# Editing a minibinder against an endonuclease/exonuclease/phosphatase domain-containing protein

The target is a vertebrate endonuclease/exonuclease/phosphatase domain-containing protein.

Target sequence: MDGTGGNWATVGRRSRGGRRVHGQREKRKGKSVGLRIGTLNVGTMTGKGRELADMMERRKVDILCVQETRWKGSKAHSIGAGFKLFYYGVDSKRNGVGVVLKEEFVRNVLEVERVSDRVMSLKLEIEGVMLNVVSGYAPQVGCELEEKERFWSELDEVMESILMDMLVRGTEVMRR

Starting binder: MKDDWILFNVDFGDEEDLRRFLERFLKRLGRLLSEPREKDDPDFEVKIERIDGGFVIRMRNPFLLRESR

Structure prediction before any mutation:
């Protein structure tokens, strides 16, 4: 991280917890997007939505990847305080991944890829910057080998999809 | 398009998982970059930060601004 949360990103613990209510709507030329992005294993989303939203608001987190949501389904769900959770889960008792966004960024979402209850990604475009945000939850040491190999295969799929898209967009000018 | 970024926010169990991730990612990236690079191609970089609960891996799109060949 090249110094400030203004560059992309580090959640939370930078000593810049000041009360910049109006934030950084300022443009910068040559710029970075001033987003705070983090990750958190929540252990369950049941009963946690408001608490998480309040924390994100207080700490000015713009995007939060979450793991172990333990919610079944593939939806986008408001969790309060102007935040929306995109999630995927197969079972209400284990796993589950998601990404929480400020509501104002929801319209900037271009694609949601729900690969499995351990891997998902969002693609957003904010002020000319394309962001590919991947939320992942690796199997614990005790998991079966097949489950571990499946996770890595799923993560490979996301890597391939993102990199191929970057390649296509990066070479688009050359194809006139 | 001005910039492209990838952010991998993965809760890995240990550093062996991180090493495995990096090997897979860099191998795949290397295959896509196997074409000769022009002198004027922008340098790409990968930055890895440890954070609470995992790692954030950042990379700009290494294919942007490539000149015609």
């Amino acid at each position: 991280m090249d110094g400030t949360g203004g560059n992309w990103a580090t959640v939370g613990r930078r000593s810049r917890g000041g009360r910049r209510v109006h934030g950084q709507r300022e443009k910068r030329k040559g710029k970075s997007v001033g987003l705070r992005i983090g990750t958190l294993n929540v252990g369950t989303m049941t009963g946690k939505g408001r608490e998480l939203a309040d924390m994100m608001e207080r700490r000015k987190v713009d995007i939060l990847c979450v793991q172990e949501t333990r919610w079944k389904g593939s939806k986008a769900h408001s969790i309060g305080a102007g935040f929306k959770l995109f999630y995927y889960g197969v079972d209400s008792k284990r796993n589950g991944v998601g990404v929480v966004l400020k509501e104002e960024f929801v319209r900037n979402v271009l694609e949601v890829e729900r690969v499995s209850d351990r891997v998902m990604s969002l693609k957003l475009e904010i002020e000319g910057v394309m962001l590919n945000v991947v939320s992942g939850y690796a199997p614990q040491v005790g998991c079966e080998l097949e489950e571990k190999e499946r996770f890595w295969s799923e993560l490979d799929e996301v890597m391939e999809s993102i990199l191929m898209d970057m390649l296509v967009r990066g070479t688009e000018v050359m194809r006139r | 398009m001005k910039d492209d970024w990838i952010l991998f926010n993965v809760d890995f169990g240990d550093e062996e998982d991180l090493r495995r991730f990096l090997e897979r990612f860099l191998k795949r990236l290397g295959r896509l970059l196997s074409e000769p690079r022009e002198k004027d191609d922008p340098d790409f970089e990968v930055k890895i930060e440890r954070i609470d609960g995992g790692f954030v891996i950042r990379m700009r799109n290494p294919f942007l601004l490539r000149e015609s060949r």

All structures and binding outcomes here are computed predictions, and none has been measured.

## Phe25 to Ile and Leu32 to Thr

What happens when two side chains on the binder's first helix shrink? Phe25 rests against the target's Met159 and Leu163, and Leu32 against Leu163 and Met164.

The candidate is predicted to weaken binding, so the starting binder remains the working design. Ile25 reaches only the target's Met159, and Thr32 only Leu163. Thinner coverage of this hydrophobic patch is the likely cost.

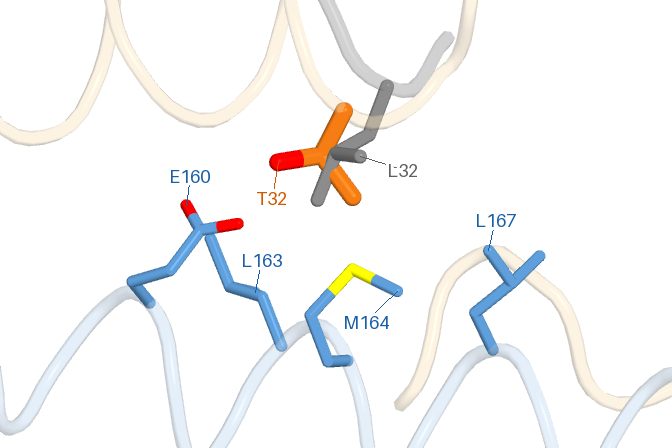
Leu32 to Thr near the target's Leu163 and Met164, with the old side chain gray, the new one orange and target residues blue. These views use one predicted model apiece and draw its polar contacts as dashes; some don't hold up in repeat predictions, and the text doesn't count them.

## Asn9 to Gly and Lys47 to Ser

How does the binder's first strand respond to a glycine? Asn9 touches the target's Thr39 and Cys65, while its backbone hydrogen-bonds to Gln67, Val134 and Gly136. Lys47, on the second strand, has no lasting target contact.

Together the edits are predicted to boost binding, and both enter the working design. Gly9 keeps the backbone bonds, and binder Leu7 now reaches the target's Cys65 and Val133. Removing the asparagine side chain may let the strand settle differently, though Ser47 could contribute without touching the target.

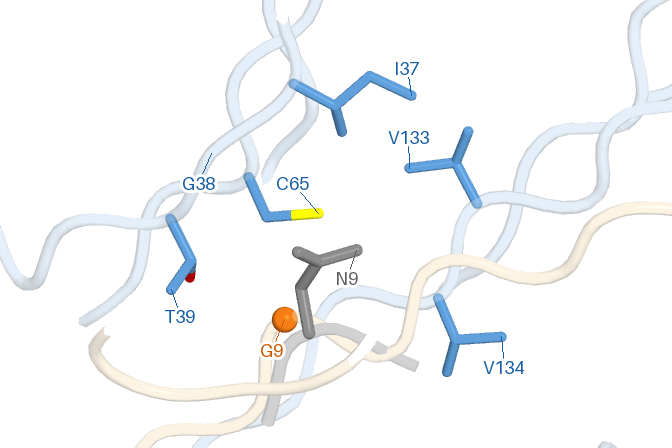
Asn9 to Gly beside the target's Thr39, Cys65 and Val134.

## Asp4 to Glu and Arg28 to Ala

How much do the salt bridges matter? Binder Asp4 pairs with the target's Arg169 and touches Met166. Arg28 pairs with the target's Asp156 and Glu160 and lies against Met159.

The edits are predicted to be harmless, but offer no gain and are not kept. Glu4 preserves its bridge and adds the target's Met130, while Ala28 loses both of its bridges. Exposed ion pairs compete with water, which may explain the tolerance.

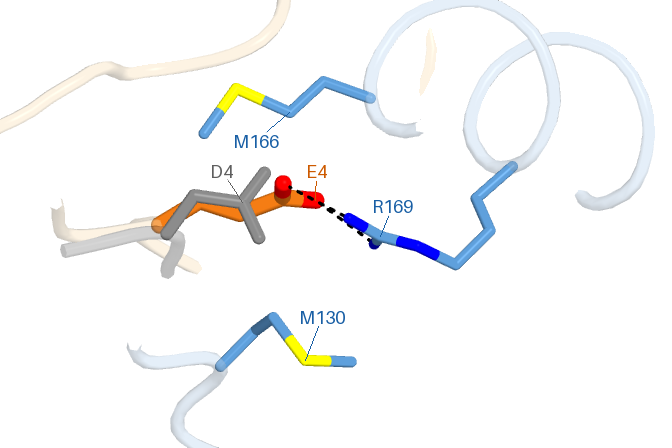
Asp4 to Glu near the target's Met130, Met166 and Arg169.

## Leu7 to Met and Asp11 to Glu

What do longer side chains do on the first strand? Binder Leu7 touches the target's Ile37, Cys65 and Val133. Asp11 hydrogen-bonds to the target's Asn41 and sits against Gln67 and Tyr137.

Predicted binding hardly moves, and the working design stays. Met7 trades the target's Val133 for Gly38, and Glu11 reproduces the aspartate's contacts. Both preserve the original chemistry and backbone bonds, probably making this an even exchange.

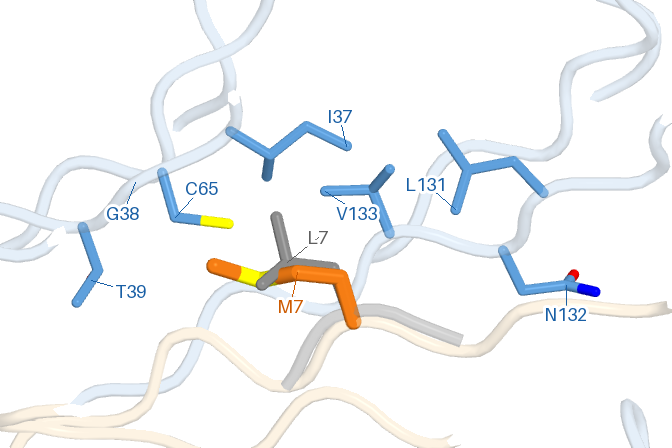
Leu7 to Met among the target's Ile37, Gly38, Cys65 and Val133.

## Phe25 to His and Glu45 to Asp

Can a polar ring stand in for a hydrophobic one? Binder Phe25 covers the target's Met159 and Leu163, while Glu45, on the second strand, makes no regular contact.

This candidate is predicted to destabilize the complex sharply and is dropped. His25 hydrogen-bonds to the target's Asp156 but leaves Leu163, and binder Phe21 loses the target's Met159. The new bond probably cannot repay placing a polar group in a greasy patch, although Asp45 may share the blame.

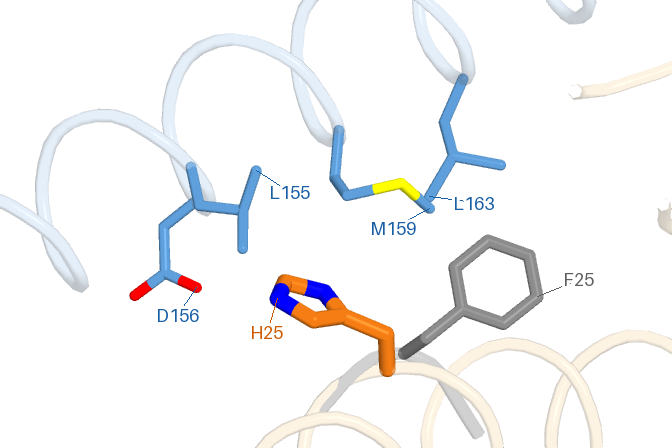
Phe25 to His near the target's Asp156, Met159 and Leu163.

## Gly9 to Ala and Arg60 to Pro

What follows from adding a methyl group to one strand and a proline to another? Binder Gly9 holds the target's Gln67, Val134 and Gly136 through its backbone. Arg60, on the third strand, has no persistent target contact.

The pair is expected to hurt, so it is set aside. Ala9 touches the target's Thr39 and Cys65, while binder Leu7 loses Cys65. Crowding is possible, but proline lacks a backbone NH and could instead be disturbing the binder's own sheet.

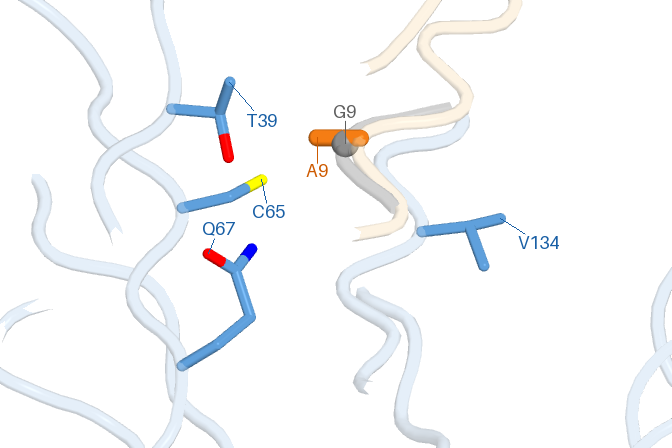
Gly9 to Ala beside the target's Thr39 and Cys65.

## Gly9 to Ser and Asp52 to Ala

How does a hydroxyl fare at the same spot? Binder Gly9 offers only backbone bonds, and Asp52, in a loop, just grazes the target's Asn7 and Thr39.

No real change in binding is predicted, and neither edit is adopted. Ser9 hydrogen-bonds to the target's Thr39 and touches Cys65, but gives up the bond to Gln67. Ala52 meets the target's Asn7. Binder Leu7 again loses Cys65, so that loss alone is unlikely to explain the alanine candidate. A small side chain seems to fit, perhaps helped by a polar partner.

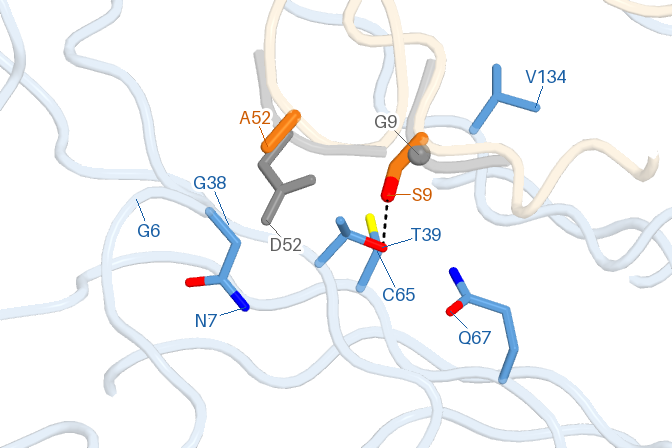
Gly9 to Ser and Asp52 to Ala with the target's Asn7, Thr39, Cys65 and Gln67.

## Asp17 to Gln and Glu49 to Asp

What comes of altering two acidic residues? Asp17, on the binder's first helix, leans on the target's Trp152. Glu49, on the second strand, brushes the target's Ala9.

The edits are predicted to diminish binding and are discarded. Gln17 still touches the target's Trp152, and Asp49 has no stable contact. These small differences do not explain the result.

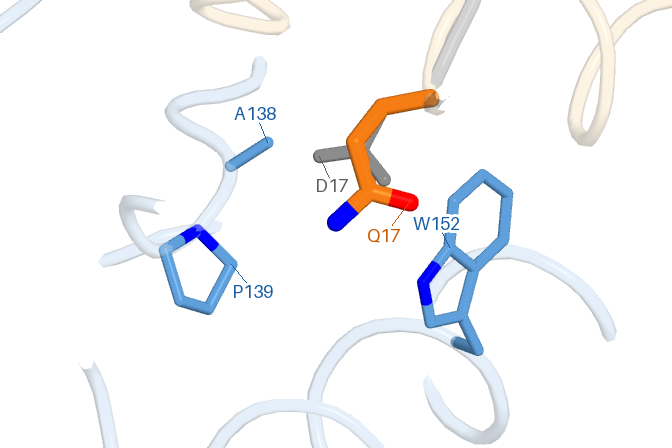
Asp17 to Gln near the target's Pro139 and Trp152.

## Asp17 to Gly and Leu64 to Phe

What if one side chain disappears and another grows? Binder Asp17 lies against the target's Trp152, and Leu64, in the closing loop, against Val173.

The combination is predicted to be neutral, leaving the working design as it is. The binder shifts on the target, with Gly17 scarcely reaching Trp152 and Phe64 retaining Val173. The aspartate's contact looks dispensable, at least in this pairing.

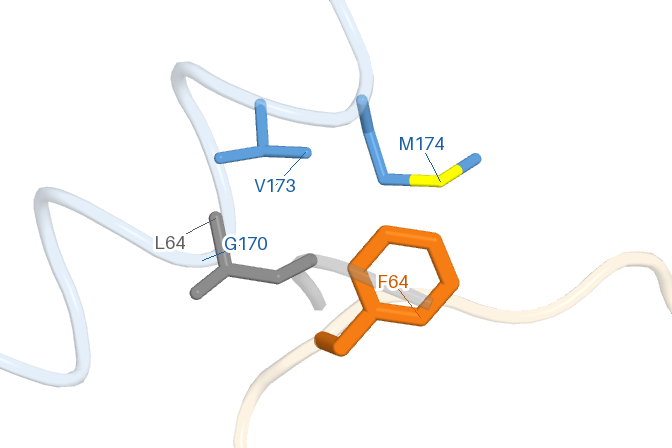
Leu64 to Phe near the target's Val173 and Met174, with the old binder laid onto the new pose.

## Asp4 to Gln and Trp5 to Tyr

How sensitive is the start of the first strand? Binder Asp4 touches the target's Met166 and pairs with Arg169. Trp5 contacts the target's Val11, Val129 and Leu131, with backbone bonds to Met130 and Asn132.

These edits are expected neither to help nor to hurt, and are not retained. Gln4 loses the salt bridge but adds the target's Met130. Tyr5 leaves Leu131 and hydrogen-bonds to the backbone of the target's Gly12. The strand pairing survives, which may matter more than these side chains.

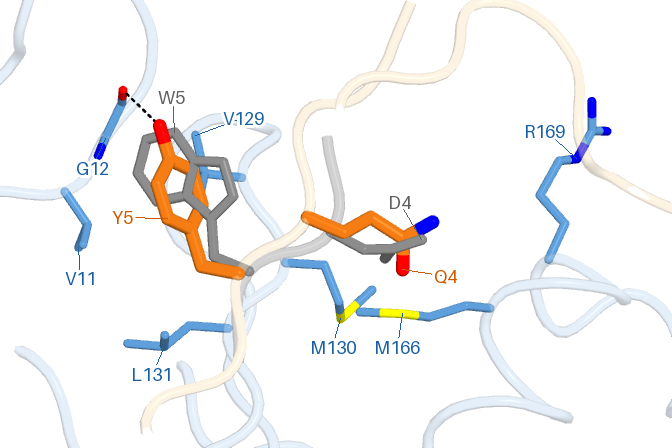
Trp5 to Tyr and Asp4 to Gln with the target's Gly12, Met130, Leu131 and Arg169.

## Arg20 to Ser and Phe25 to Ile

How does Ile25 behave with a different partner edit? Binder Arg20 rests on the target's Trp152, and Phe25 on Met159 and Leu163.

Binding is predicted to hold level, so the working design stands. Ser20 still reaches the target's Trp152, while Ile25 again loses Leu163. Position 25 may need hydrophobicity more than a ring. This also casts suspicion on Thr32 in the first candidate, though that was built on a different background.

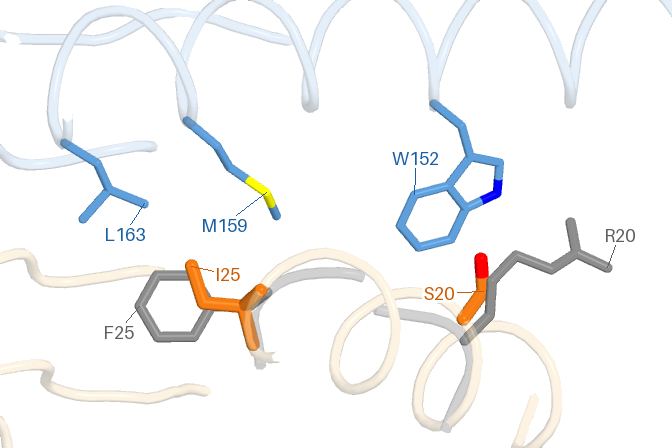
Phe25 to Ile and Arg20 to Ser near the target's Trp152, Met159 and Leu163.

## Leu7 to Phe and Met59 to Arg

What do a ring and a charge do at two hydrophobic sites? Binder Leu7 meets the target's Ile37, Cys65 and Val133. Met59, on the third strand, touches the target's Leu163 and Met166.

The predicted effect is harmful, and the candidate is dropped. The binder moves, Phe7 swaps the target's Val133 for Gly38 and Thr39, and Arg59 loses Leu163. The ring may fit less easily than leucine or methionine, or the charge may sit poorly among nonpolar neighbors.

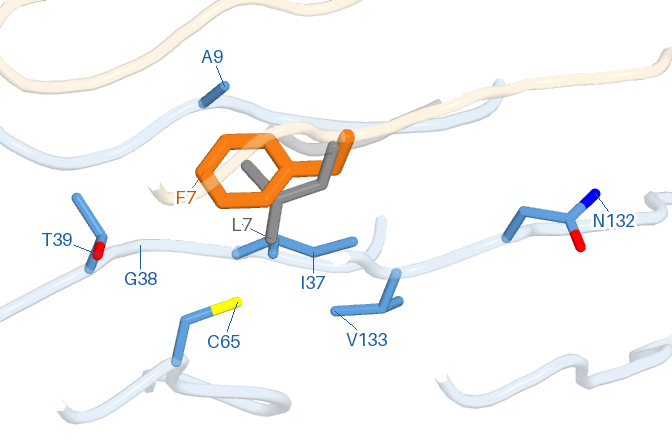
Leu7 to Phe among the target's Ile37, Gly38, Thr39 and Cys65.

## Phe8 to Lys and Leu32 to Tyr

What happens when lysine enters the strand and tyrosine the helix? Binder Phe8 nestles against the target's Val134 and Met159. In the working design, Leu32 touches the target's Leu167.

The edits are predicted to weaken binding severely and are not kept. Tyr32 retains the target's Leu167, but Lys8 only skims Asn132 and Val134. The binder shifts, and its Asp3 and Asp4 lose their bonds to the target's Met130 and Arg169. A charge in place of a hydrophobic anchor is the likelier cause, though neither edit is tested alone.

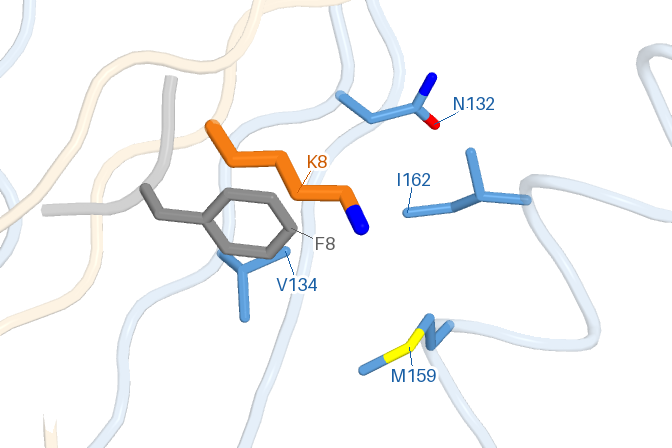
Phe8 to Lys near the target's Asn132, Val134 and Met159, with the old binder laid onto the new pose.

## Ile51 to Met and Val56 to Ile

What do modest hydrophobic swaps do outside the first strand? Binder Ile51, in a loop, touches the target's Ala9, which Val56 on the third strand only brushes.

This pair is predicted to strengthen binding, and both edits join the working design. Met51 now meets the target's Gly38, and Ile56 meets Gly38 and Thr39. Binder Phe8 also gains the target's Leu155, while Leu7 loses Cys65. The added reach plausibly helps cover a target strand where glycine leaves the backbone exposed.

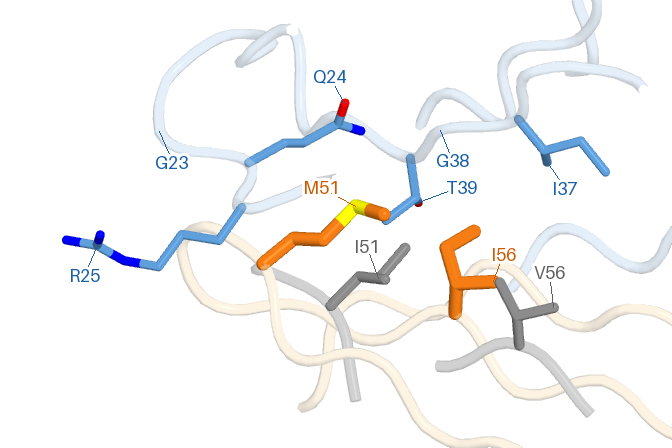
Ile51 to Met and Val56 to Ile near the target's Gly38 and Thr39, with the old binder laid onto the new pose.

## Arg19 to Glu and Phe44 to Tyr

Do residues away from the interface matter? Neither Arg19, on the binder's first helix, nor Phe44, in a loop, keeps contact with the target.

The candidate is expected to hurt badly and is set aside. Glu19 stays clear of the target, and Tyr44 grazes its Met166 and Leu167. The binder repositions, and its Phe8 and Arg24 lose packing against the target's Leu155 and Asp156, respectively. The contacts do not account for so large a drop, which might originate within the binder's fold.

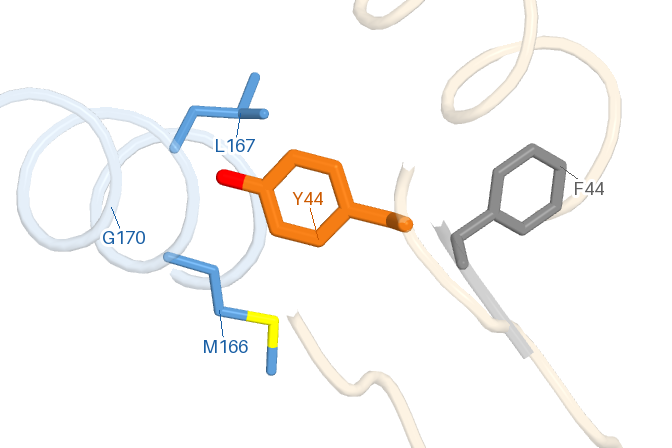
Phe44 to Tyr near the target's Met166 and Leu167, with the old binder laid onto the new pose.

## Asp4 to Glu and Trp5 to Tyr

How do these two familiar edits behave together? Binder Asp4 now touches the target's Met130 and Met166 and pairs with Arg169. Trp5 rests on the target's Leu131.

They are predicted to diminish binding, so the working design is unchanged. Glu4 keeps the aspartate's contacts, while Tyr5 exchanges the target's Leu131 for Val11, Gly12 and Val129. Binder Ile56 also loses the target's Gly38. Each edit appeared earlier in a neutral candidate, so the cost may depend on the combination or the newer background.

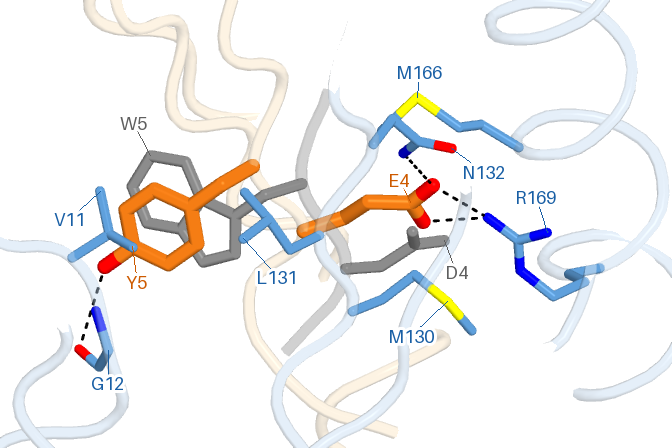
Trp5 to Tyr and Asp4 to Glu with the target's Val11, Gly12, Leu131 and Arg169.

## Ile6 to Gln and Leu29 to Ile

How do an amide on the strand and an isoleucine on the helix fare? Binder Ile6 sits against the target's Ile162 and Met166, while Leu29 lightly touches Leu163.

The edits are predicted to destabilize the complex and are not adopted. Gln6 keeps those neighbors and hydrogen-bonds to the target's Asn132, while Ile29 loses contact. Binder Phe25 comes off the target's Leu163, and Asn61 and Phe63 lose contacts with Met166. A polar group may unsettle this hydrophobic cluster, or isoleucine may suit the helix less well.

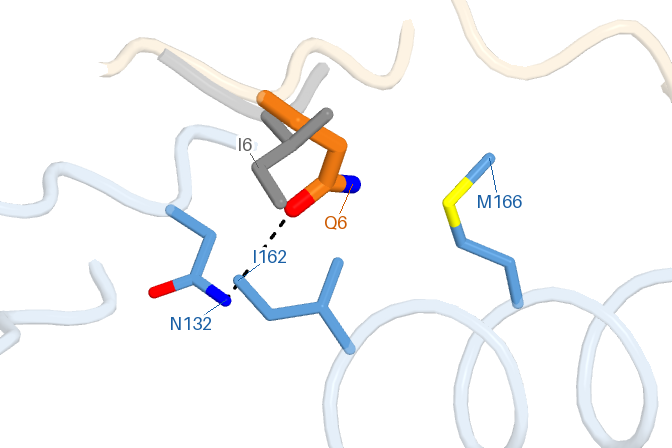
Ile6 to Gln beside the target's Asn132, Ile162 and Met166.

## What this target wants

The best design carries Asn9 to Gly, Lys47 to Ser, Ile51 to Met and Val56 to Ile. It is predicted to bind far more strongly than the starting binder, with a confidently modelled interface.

Final binder: MKDDWILFGVDFGDEEDLRRFLERFLKRLGRLLSEPREKDDPDFEVSIERMDGGFIIRMRNPFLLRESR

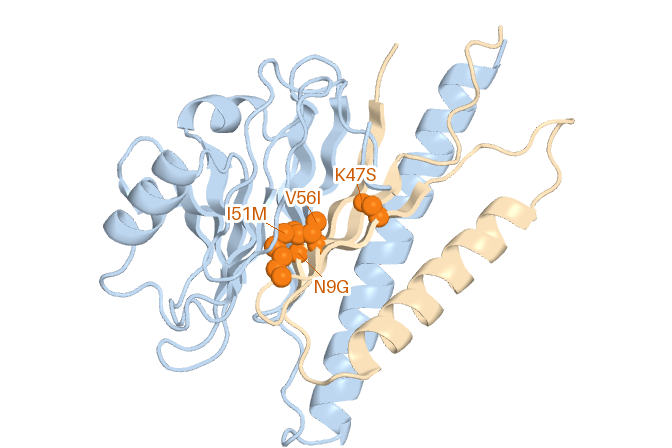
The final complex, with the target pale blue, the binder pale orange and the side chains that differ from the start as orange spheres.

The predictions favor a binder strand, Asp3 to Asp11, whose backbone pairs with the target from Met130 to Ala138. Along it, they favor hydrophobic residues at 6 and 8, leucine or methionine at 7, glycine or serine at 9, and aspartate or glutamate at 11 facing the target's Asn41.

On the binder's helix, they favor nonpolar side chains at 21, 25 and 32, covering the target's surface from Trp152 to Met164. Met51 and Ile56 are favored as a pair over the target's Gly38 and Thr39, while binder Asn61 and Phe63 hold the target's Met166. The salt bridges from binder positions 4 and 28 appear more negotiable.

Because edits came in pairs, the warnings are inferences. The predictions argue against polar or charged replacements at hydrophobic binder positions 6, 8, 25, 32 and 59, even when a new hydrogen bond forms. They also caution against proline in the binder's sheet, and against assuming that a residue with no target contact is free to change.